# Shaping a nanobody against a halobacterial universal stress protein

The target is a universal stress protein from Halobacteria.

Target sequence: MERALIVVDDGDSEIALLREAGELAAGVDAELILLALLSTEDVESDLETLEAIADIEHTEYSEDTVRKSAARAADSLAEDVFDDLEVSHTSVVTVSDDDRSEAILETATEYDCDHVFISGRKRSPTGKVVFGDTTQDVLLNFDGRVTVELT

Starting nanobody, numbered sequentially along the chain: EVQLQASGGGLVQAGGSLRLSCAASGRPLSEIHSAWFRQAPGKEREFVTAIFKTNSWTSYTDSVKGRFTISRDNAKNTVYLEMNSLKPEDTAVYYCATFDYRELEDGSGKRLYTYWGQGTQVTVSS

Structure prediction before any mutation:
Amino acid sequence: MERALIVVDDGDSEIALLREAGELAAGVDAELILLALLSTEDVESDLETLEAIADIEHTEYSEDTVRKSAARAADSLAEDVFDDLEVSHTSVVTVSDDDRSEAILETATEYDCDHVFISGRKRSPTGKVVFGDTTQDVLLNFDGRVTVELT
Amino acid sequence: EVQLQASGGGLVQAGGSLRLSCAASGRPLSEIHSAWFRQAPGKEREFVTAIFKTNSWTSYTDSVKGRFTISRDNAKNTVYLEMNSLKPEDTAVYYCATFDYRELEDGSGKRLYTYWGQGTQVTVSS
């Protein structure tokens, strides 16, 4: 593991996996890429809200405002989770309406990641483990190692 | 329709702390954006802080950065404002608000729906 990718969504539900990725990366001097995935609707919703909030303040907001804010949130989460670890990490924000797996795979390729950390739900209506579409697509298409946390 | 009830205000000495709560019903706070505003006597209502549903990122007006923290508890459907190092200038009625960006019923576009709670008084004595 030289450079690993982990998606940072919704904070708290992924903290355990983020901590594990940090401990492994620290142990082998790997870098972590923290991916925040946004849709174009996410950006639009954020911008409309920012404009309503700044009704009296004449601050100009753009997609870049949302991107920088999402990156800072990812950095802040990593600083909290890794506070006692020596981990090299970089936050990346991707705005895409593509499937989540496509965004993950493209980012992993762009940053030369050899490892992906993802969480998946264990579903067993027939006693077989079934992954969600995102997890399955990453497992089938990523040239490297994948760590899956099953919940 | 979202109904909001803010509480936790009171009188505190400068340098003190308070925690405001805003309980919501009608919509899960995980699906919408939440914010705190304040209005001092004789002044217009001003933005304090917001927490966005998108990756829970936050924005703060400059005068409260490092002193105030917004947070959301999705299980209790409540947003909080933790205020530390309070100053007399923070004296105001504090209002919670929510912003819900969704499609119009006729499908002609999207609109931002804004809902306001009743305020809670914060008074900081010098």

All structures and binding effects described here come from computer prediction, with no laboratory measurement behind them.

## The aromatic residues of CDR2

What does W57Y do in the nanobody's CDR2? It is predicted to diminish binding sharply. Tyrosine keeps tryptophan's hydrogen bond to target D46 and still rests against D46 and S69, but it loses touch with L50. The larger double ring may be needed to reach that hydrophobic side chain.

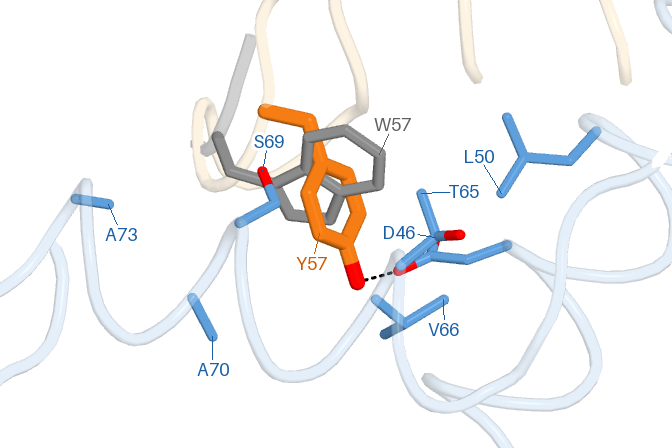
W57Y beside target D46, L50 and S69, with the old side chain gray, the new one orange and target residues blue. Dashes in these pictures mark polar contacts in a single prediction; only those that persist from model to model count as bonds in the text.

How does F52R fare in the same loop? Predicted affinity decreases steeply. The binder's F52 lies against D46, T49 and L50 on a target helix, while the arginine variant has no reliable placement. A positive charge might seem suited to this acidic target, but it probably cannot replace a flat, nonpolar ring here.

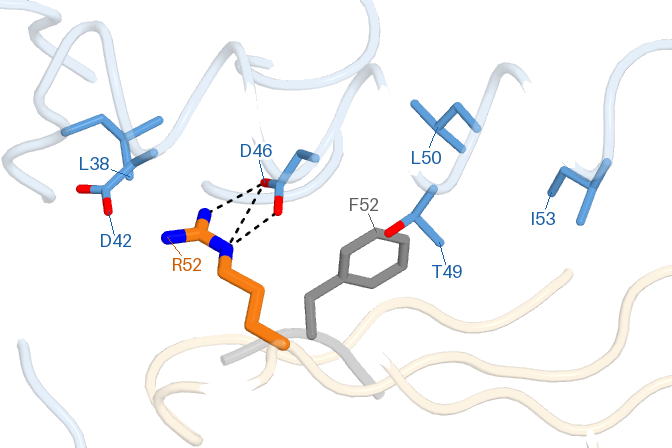
F52R with target D46, T49 and L50.

## CDR3 and its neighbors along the helix

What if the binder takes H33N, F99K, Y101R and K110A together? The variant scores far below the incumbent, the best design so far, which is still the starting sequence. In the incumbent, H33 hydrogen-bonds to target S45, F99 covers T49 and A52, Y101 lies along E44, S45 and E48, and K110 forms a salt bridge with E41. The variant's position is uncertain, and the loss cannot be assigned to one mutation.

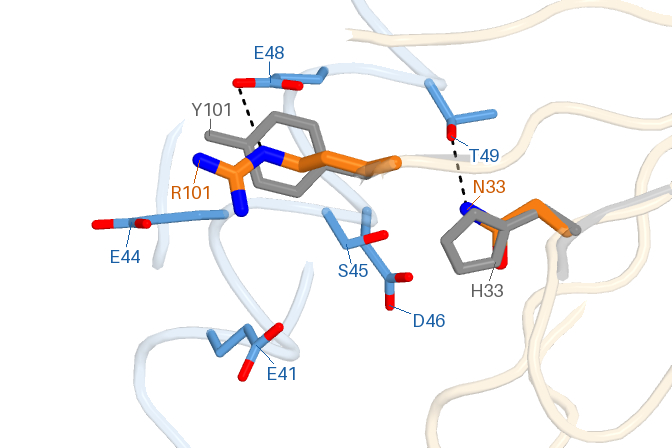
Y101R and H33N near target E44, S45, E48 and T49.

And the combination of W57L, F99G, Y101E and L112P? By the model, it is much less likely to bind, and no dependable complex emerges. Three aromatic rings disappear, along with the binder's L112 side chain, which touches target E48. The new glutamate could also be repelled by target E44 and E48, though these effects cannot be separated.

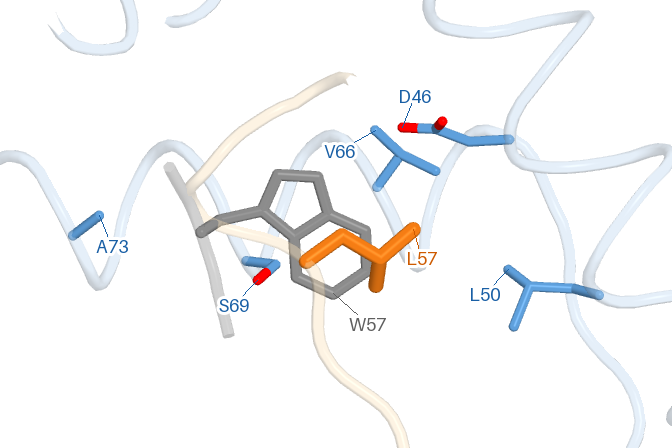
W57L near target D46, L50 and S69.

What about Y101T alone? This mutation is predicted to diminish binding greatly. Threonine makes a hydrogen bond to target E48 but gives up the ring's packing across E44, S45 and E48, while the binder's K110 switches its salt bridge from E41 to E44. One polar contact seems a poor trade for broad coverage of the helix.

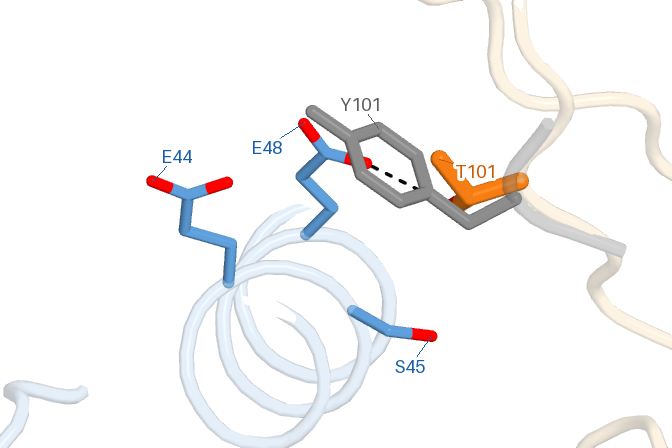
Y101T with target E44, S45 and E48.

## Across the CDR2 and CDR3 contacts

Where do A50M, T54R, F99Y and Y101F leave the binder? They score below the incumbent. Its M50 and Y99 both pack against target I53, R54 turns a hydrogen bond to D46 into a salt bridge, and F101 keeps tyrosine's contacts. However, the binder's F52 loses target T49, and W57 loses its hydrogen bond to D46. The added bulk may disturb contacts worth more than those it creates.

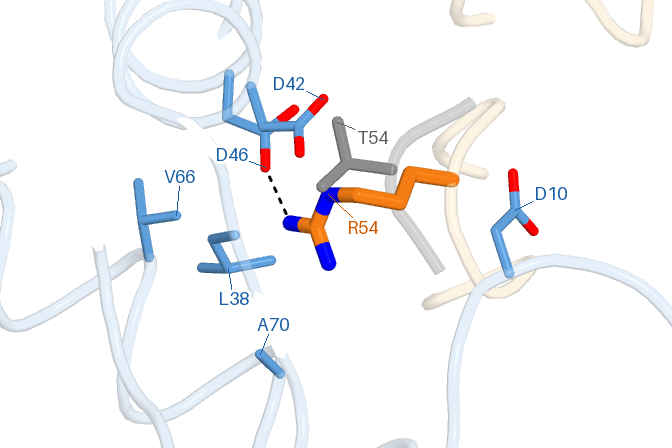
T54R among target L38, D42 and D46.

How does T54Q do by itself? Predicted affinity decreases. Threonine touches target L38 and hydrogen-bonds to D46, whereas the longer glutamine rests on D42 and the nanobody shifts. Some new contacts form, but the binder's H33 loses its bond to target S45, W57 leaves L50 and F99 leaves T49. A short side chain here appears to help keep the interface aligned.

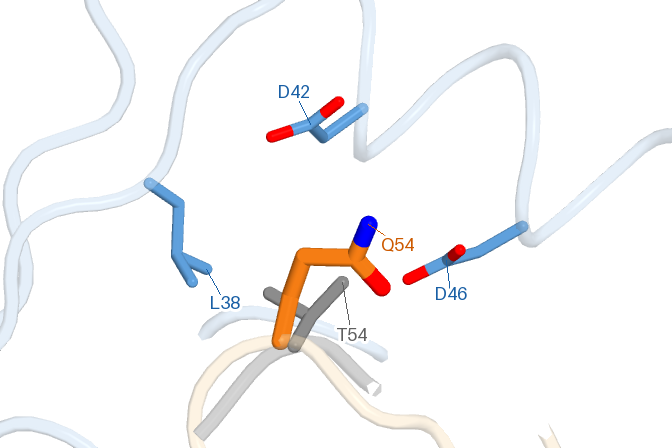
T54Q with target L38, D42 and D46.

## Within the CDR3 loop

What follows from F99Q? The nanobody is far less likely to bind, by the model, which cannot place it with confidence. Phenylalanine covers target T49 and A52, both of which carry methyl groups. A polar amide is probably a poor partner for that small, greasy patch.

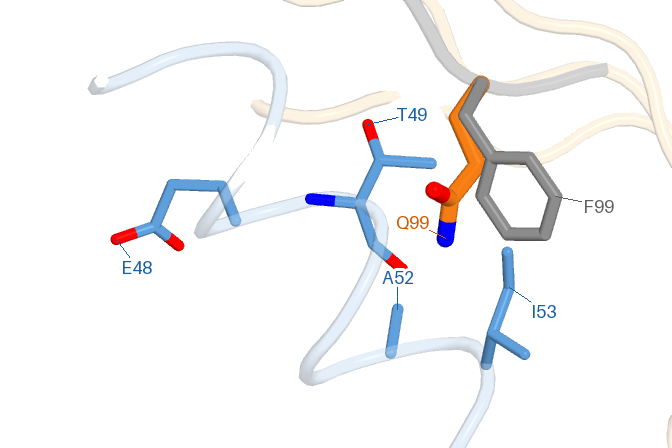
F99Q overlaid on the incumbent's pose, near target T49, A52 and I53.

What is the effect of E105P? It is predicted to boost binding, and the variant becomes the incumbent. Neither residue makes a steady contact with the target, and the binder's H33 adds some packing against target S45, so the contacts explain little. Proline may stiffen the loop, or removing a negative charge may ease the approach to an acidic protein.

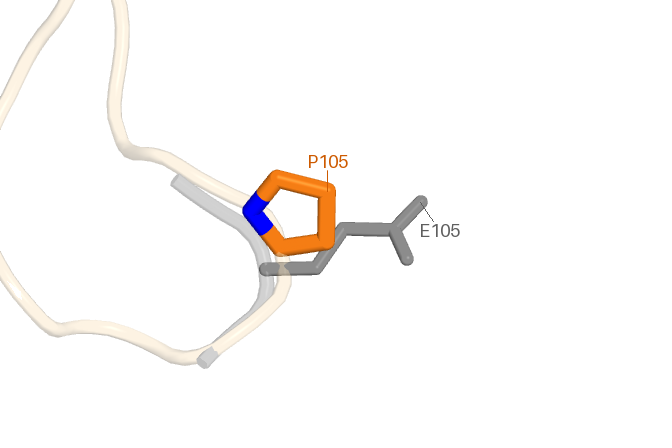
E105P, with no target residue close enough to be drawn.

With that proline in place, how does F99N compare? It scores far below the incumbent. The binder's F99 now touches target I53 as well as T49 and A52, while the asparagine variant finds no convincing pose. As with glutamine, the likely cost is the loss of a nonpolar ring over a hydrophobic patch.

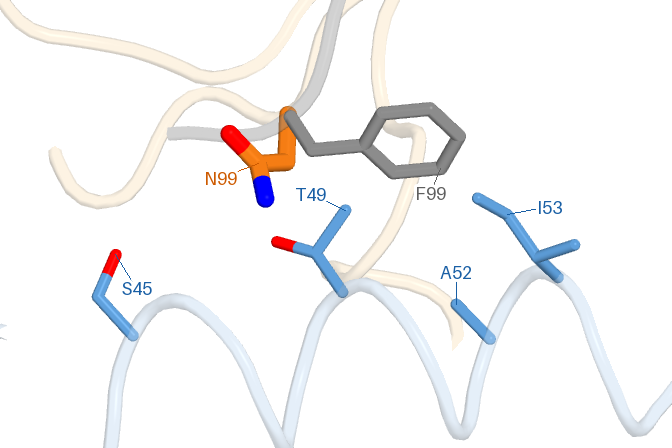
F99N overlaid on the incumbent's pose, near target T49, A52 and I53.

## The helix face and its flanks

What happens with H33F, F52I, N55D and L112F? Predicted affinity decreases drastically, and the binding geometry is unresolved. Phenylalanine cannot make the hydrogen bond from binder H33 to target S45, and isoleucine removes F52's ring from the helix. The binder's N55 makes a backbone hydrogen bond to target D10, so aspartate there could bring like charges together. Any of these might contribute.

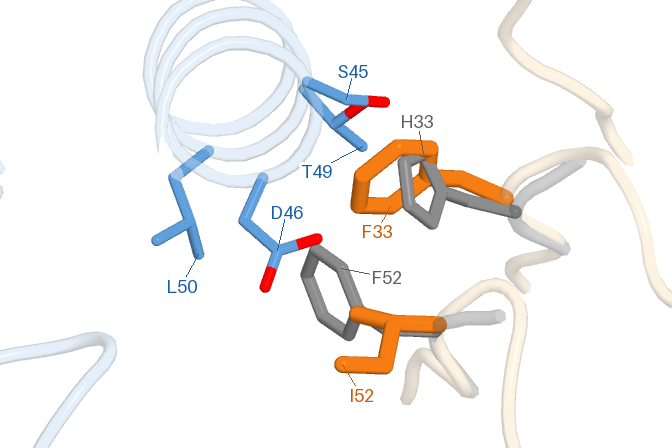
H33F and F52I overlaid on the incumbent's pose, near target S45, D46, T49 and L50.

How about F52T, W57L, K110Q and L112K? This set is also predicted to diminish binding severely, with no trustworthy pose. It removes both CDR2 rings that touch target L50, the charge that pairs with E41 and the leucine beside E48. The loss fits the earlier single mutations at binder positions 52 and 57, without showing which change matters most.

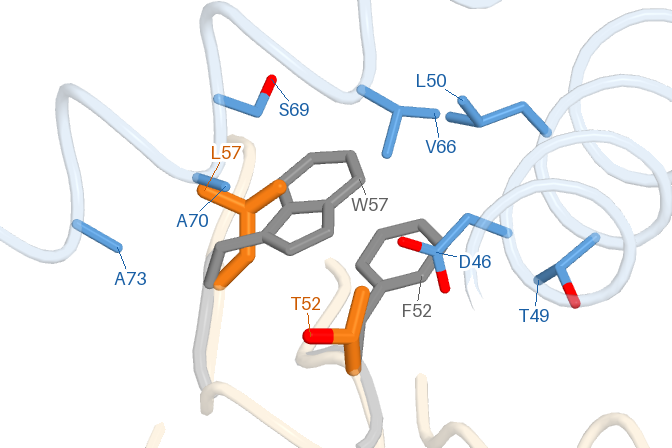
W57L and F52T overlaid on the incumbent's pose, near target D46, T49, L50 and S69.

## The tip of CDR2 and the surrounding contacts

What does N55Y bring? Predicted affinity increases, and the mutation joins E105P in the incumbent. In place of asparagine's backbone hydrogen bond to target D10, tyrosine bonds to the backbone of target V8 and L37 and packs against A36 and L38 on a strand. The longer side chain seems to exploit a nonpolar area that asparagine leaves unused.

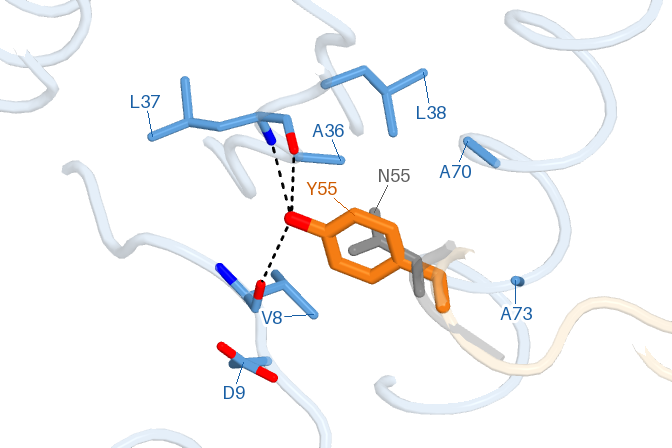
N55Y among target V8, A36, L37 and L38.

What comes of combining F52G, Y55F, F99M and Y101F? The variant scores far below the incumbent and cannot be positioned reliably. The binder loses its rings over target L50 and A52, plus the hydroxyl that reaches the backbone of V8 and L37. Glycine at binder position 52 is a plausible cause, since it leaves no side chain against the helix, but it is not tested alone.

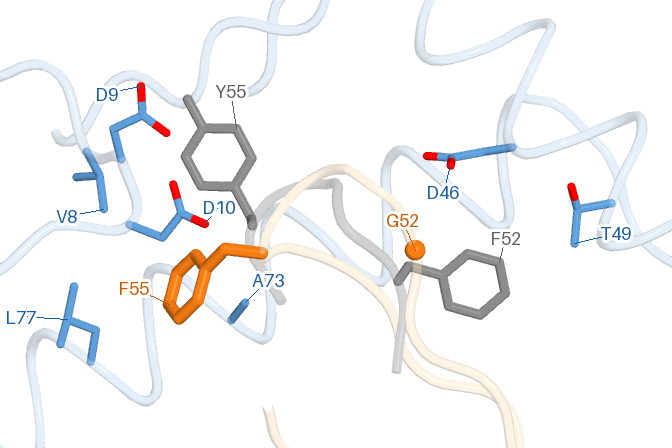
Y55F and F52G near target V8, D9, D46 and T49.

And if the mutations are F52I, Y55D, S56N and Y101K? By the model, binding becomes much less likely, again without a settled pose. Three rings go at once, and the binder's S56, which hydrogen-bonds to target D10, is replaced. Aspartate seems ill suited to a site that combines nonpolar A36 and L38 with nearby acidic residues, though its share of the loss is unknown.

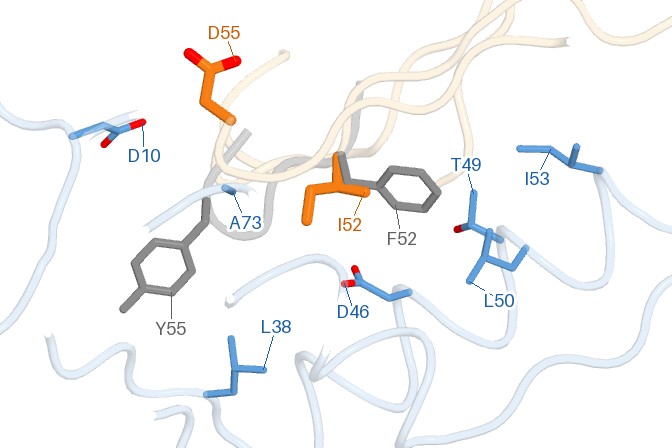
Y55D and F52I overlaid on the incumbent's pose, near target D10, L38, D46 and L50.

How do A50L, F52I, S56K and Y101F fare together? Predicted affinity decreases by a wide margin. The binder's L50 packs against target I53, K56 forms a salt bridge with D12, and F101 preserves its helix contacts. But binder I52 touches only target D46, losing T49 and L50, while T54 loses its hydrogen bond to D46 and Y55 its bond to V8. Gains at the edges apparently cannot offset a looser center.

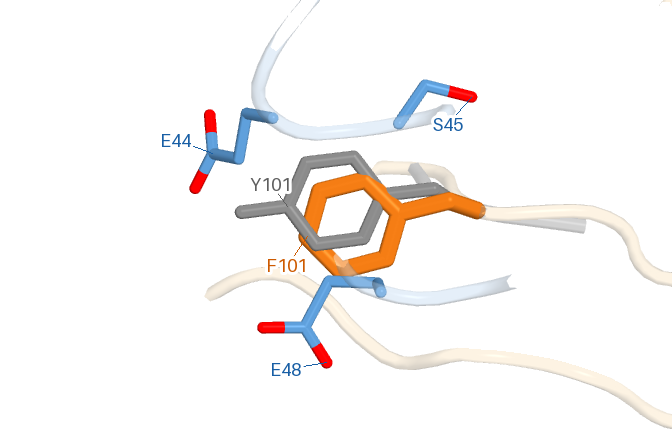
Y101F with target E44, S45 and E48.

What do H33N, K53S, Y55L and Y101F add up to? They are predicted to boost binding, and all four are carried forward. The binder's N33 hydrogen-bonds to target D46 and T49 instead of S45, while L55 trades tyrosine's backbone bonds for packing against V8, D9 and A36. Its S53 gives up a salt bridge to target D42, F101 keeps tyrosine's contacts, and framework F37 gains a contact with target I53.

No single mutation can take the credit. H33N and Y101F both appear in lower-scoring combinations too, so their company evidently matters.

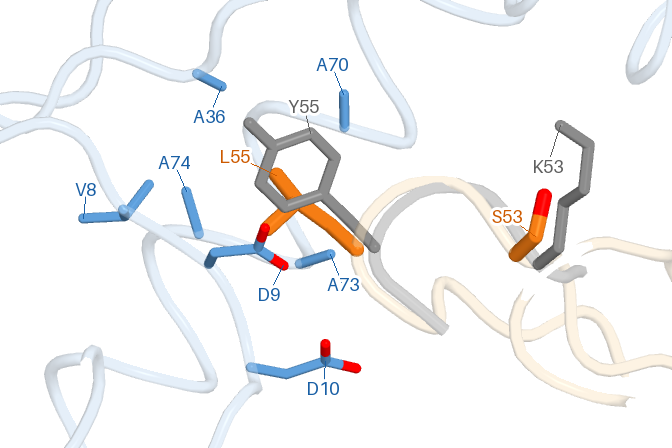
Y55L and K53S, with target V8, D9, D10 and A36 among the residues drawn.

## What this target wants from a binder

The best design carries H33N, K53S, N55L, Y101F and E105P. It scores far above the starting nanobody, and its interface is predicted with confidence.

Final sequence: EVQLQASGGGLVQAGGSLRLSCAASGRPLSEINSAWFRQAPGKEREFVTAIFSTLSWTSYTDSVKGRFTISRDNAKNTVYLEMNSLKPEDTAVYYCATFDFRELPDGSGKRLYTYWGQGTQVTVSS

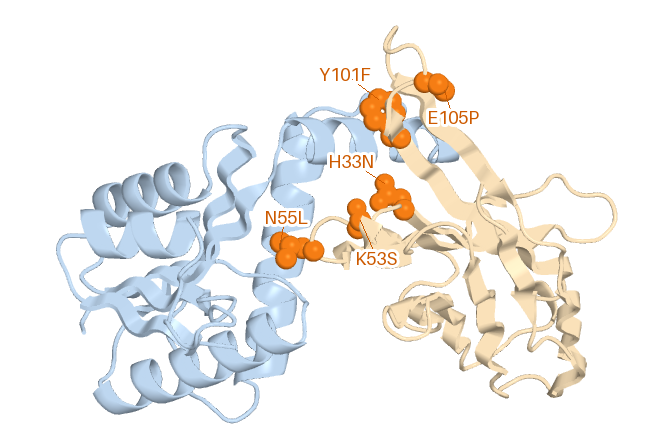
The final complex, with the target pale blue, the binder pale orange and side chains that differ from the start shown as orange spheres.

Above all, the predictions favor aromatic coverage of the target helix running through E44 to I53. The binder's F52 covers target D46, T49 and L50; W57 reaches L50 and S69 while hydrogen-bonding to D46; and F99 covers T49, A52 and I53. Binder position 101 appears to need a ring, tyrosine or phenylalanine, along target E44, S45 and E48. Framework F37 and F47 add packing against target I53.

Around these rings, the favored design uses short polar side chains: binder N33 and T54 bond to target D46, and S56 to D10. Binder position 55 suits tyrosine or, in the final combination, leucine against the patch at target A36. The binder's K110 and L112 meet target E44 and E48, though neither is tested alone, and proline is favored over glutamate at binder position 105.

The predictions argue against replacing the binder's F52, shrinking W57 or Y101, putting a polar amide at position 99, or lengthening T54. Although the target is strongly acidic, a new charge or hydrogen bond is not expected to make up for lost aromatic packing.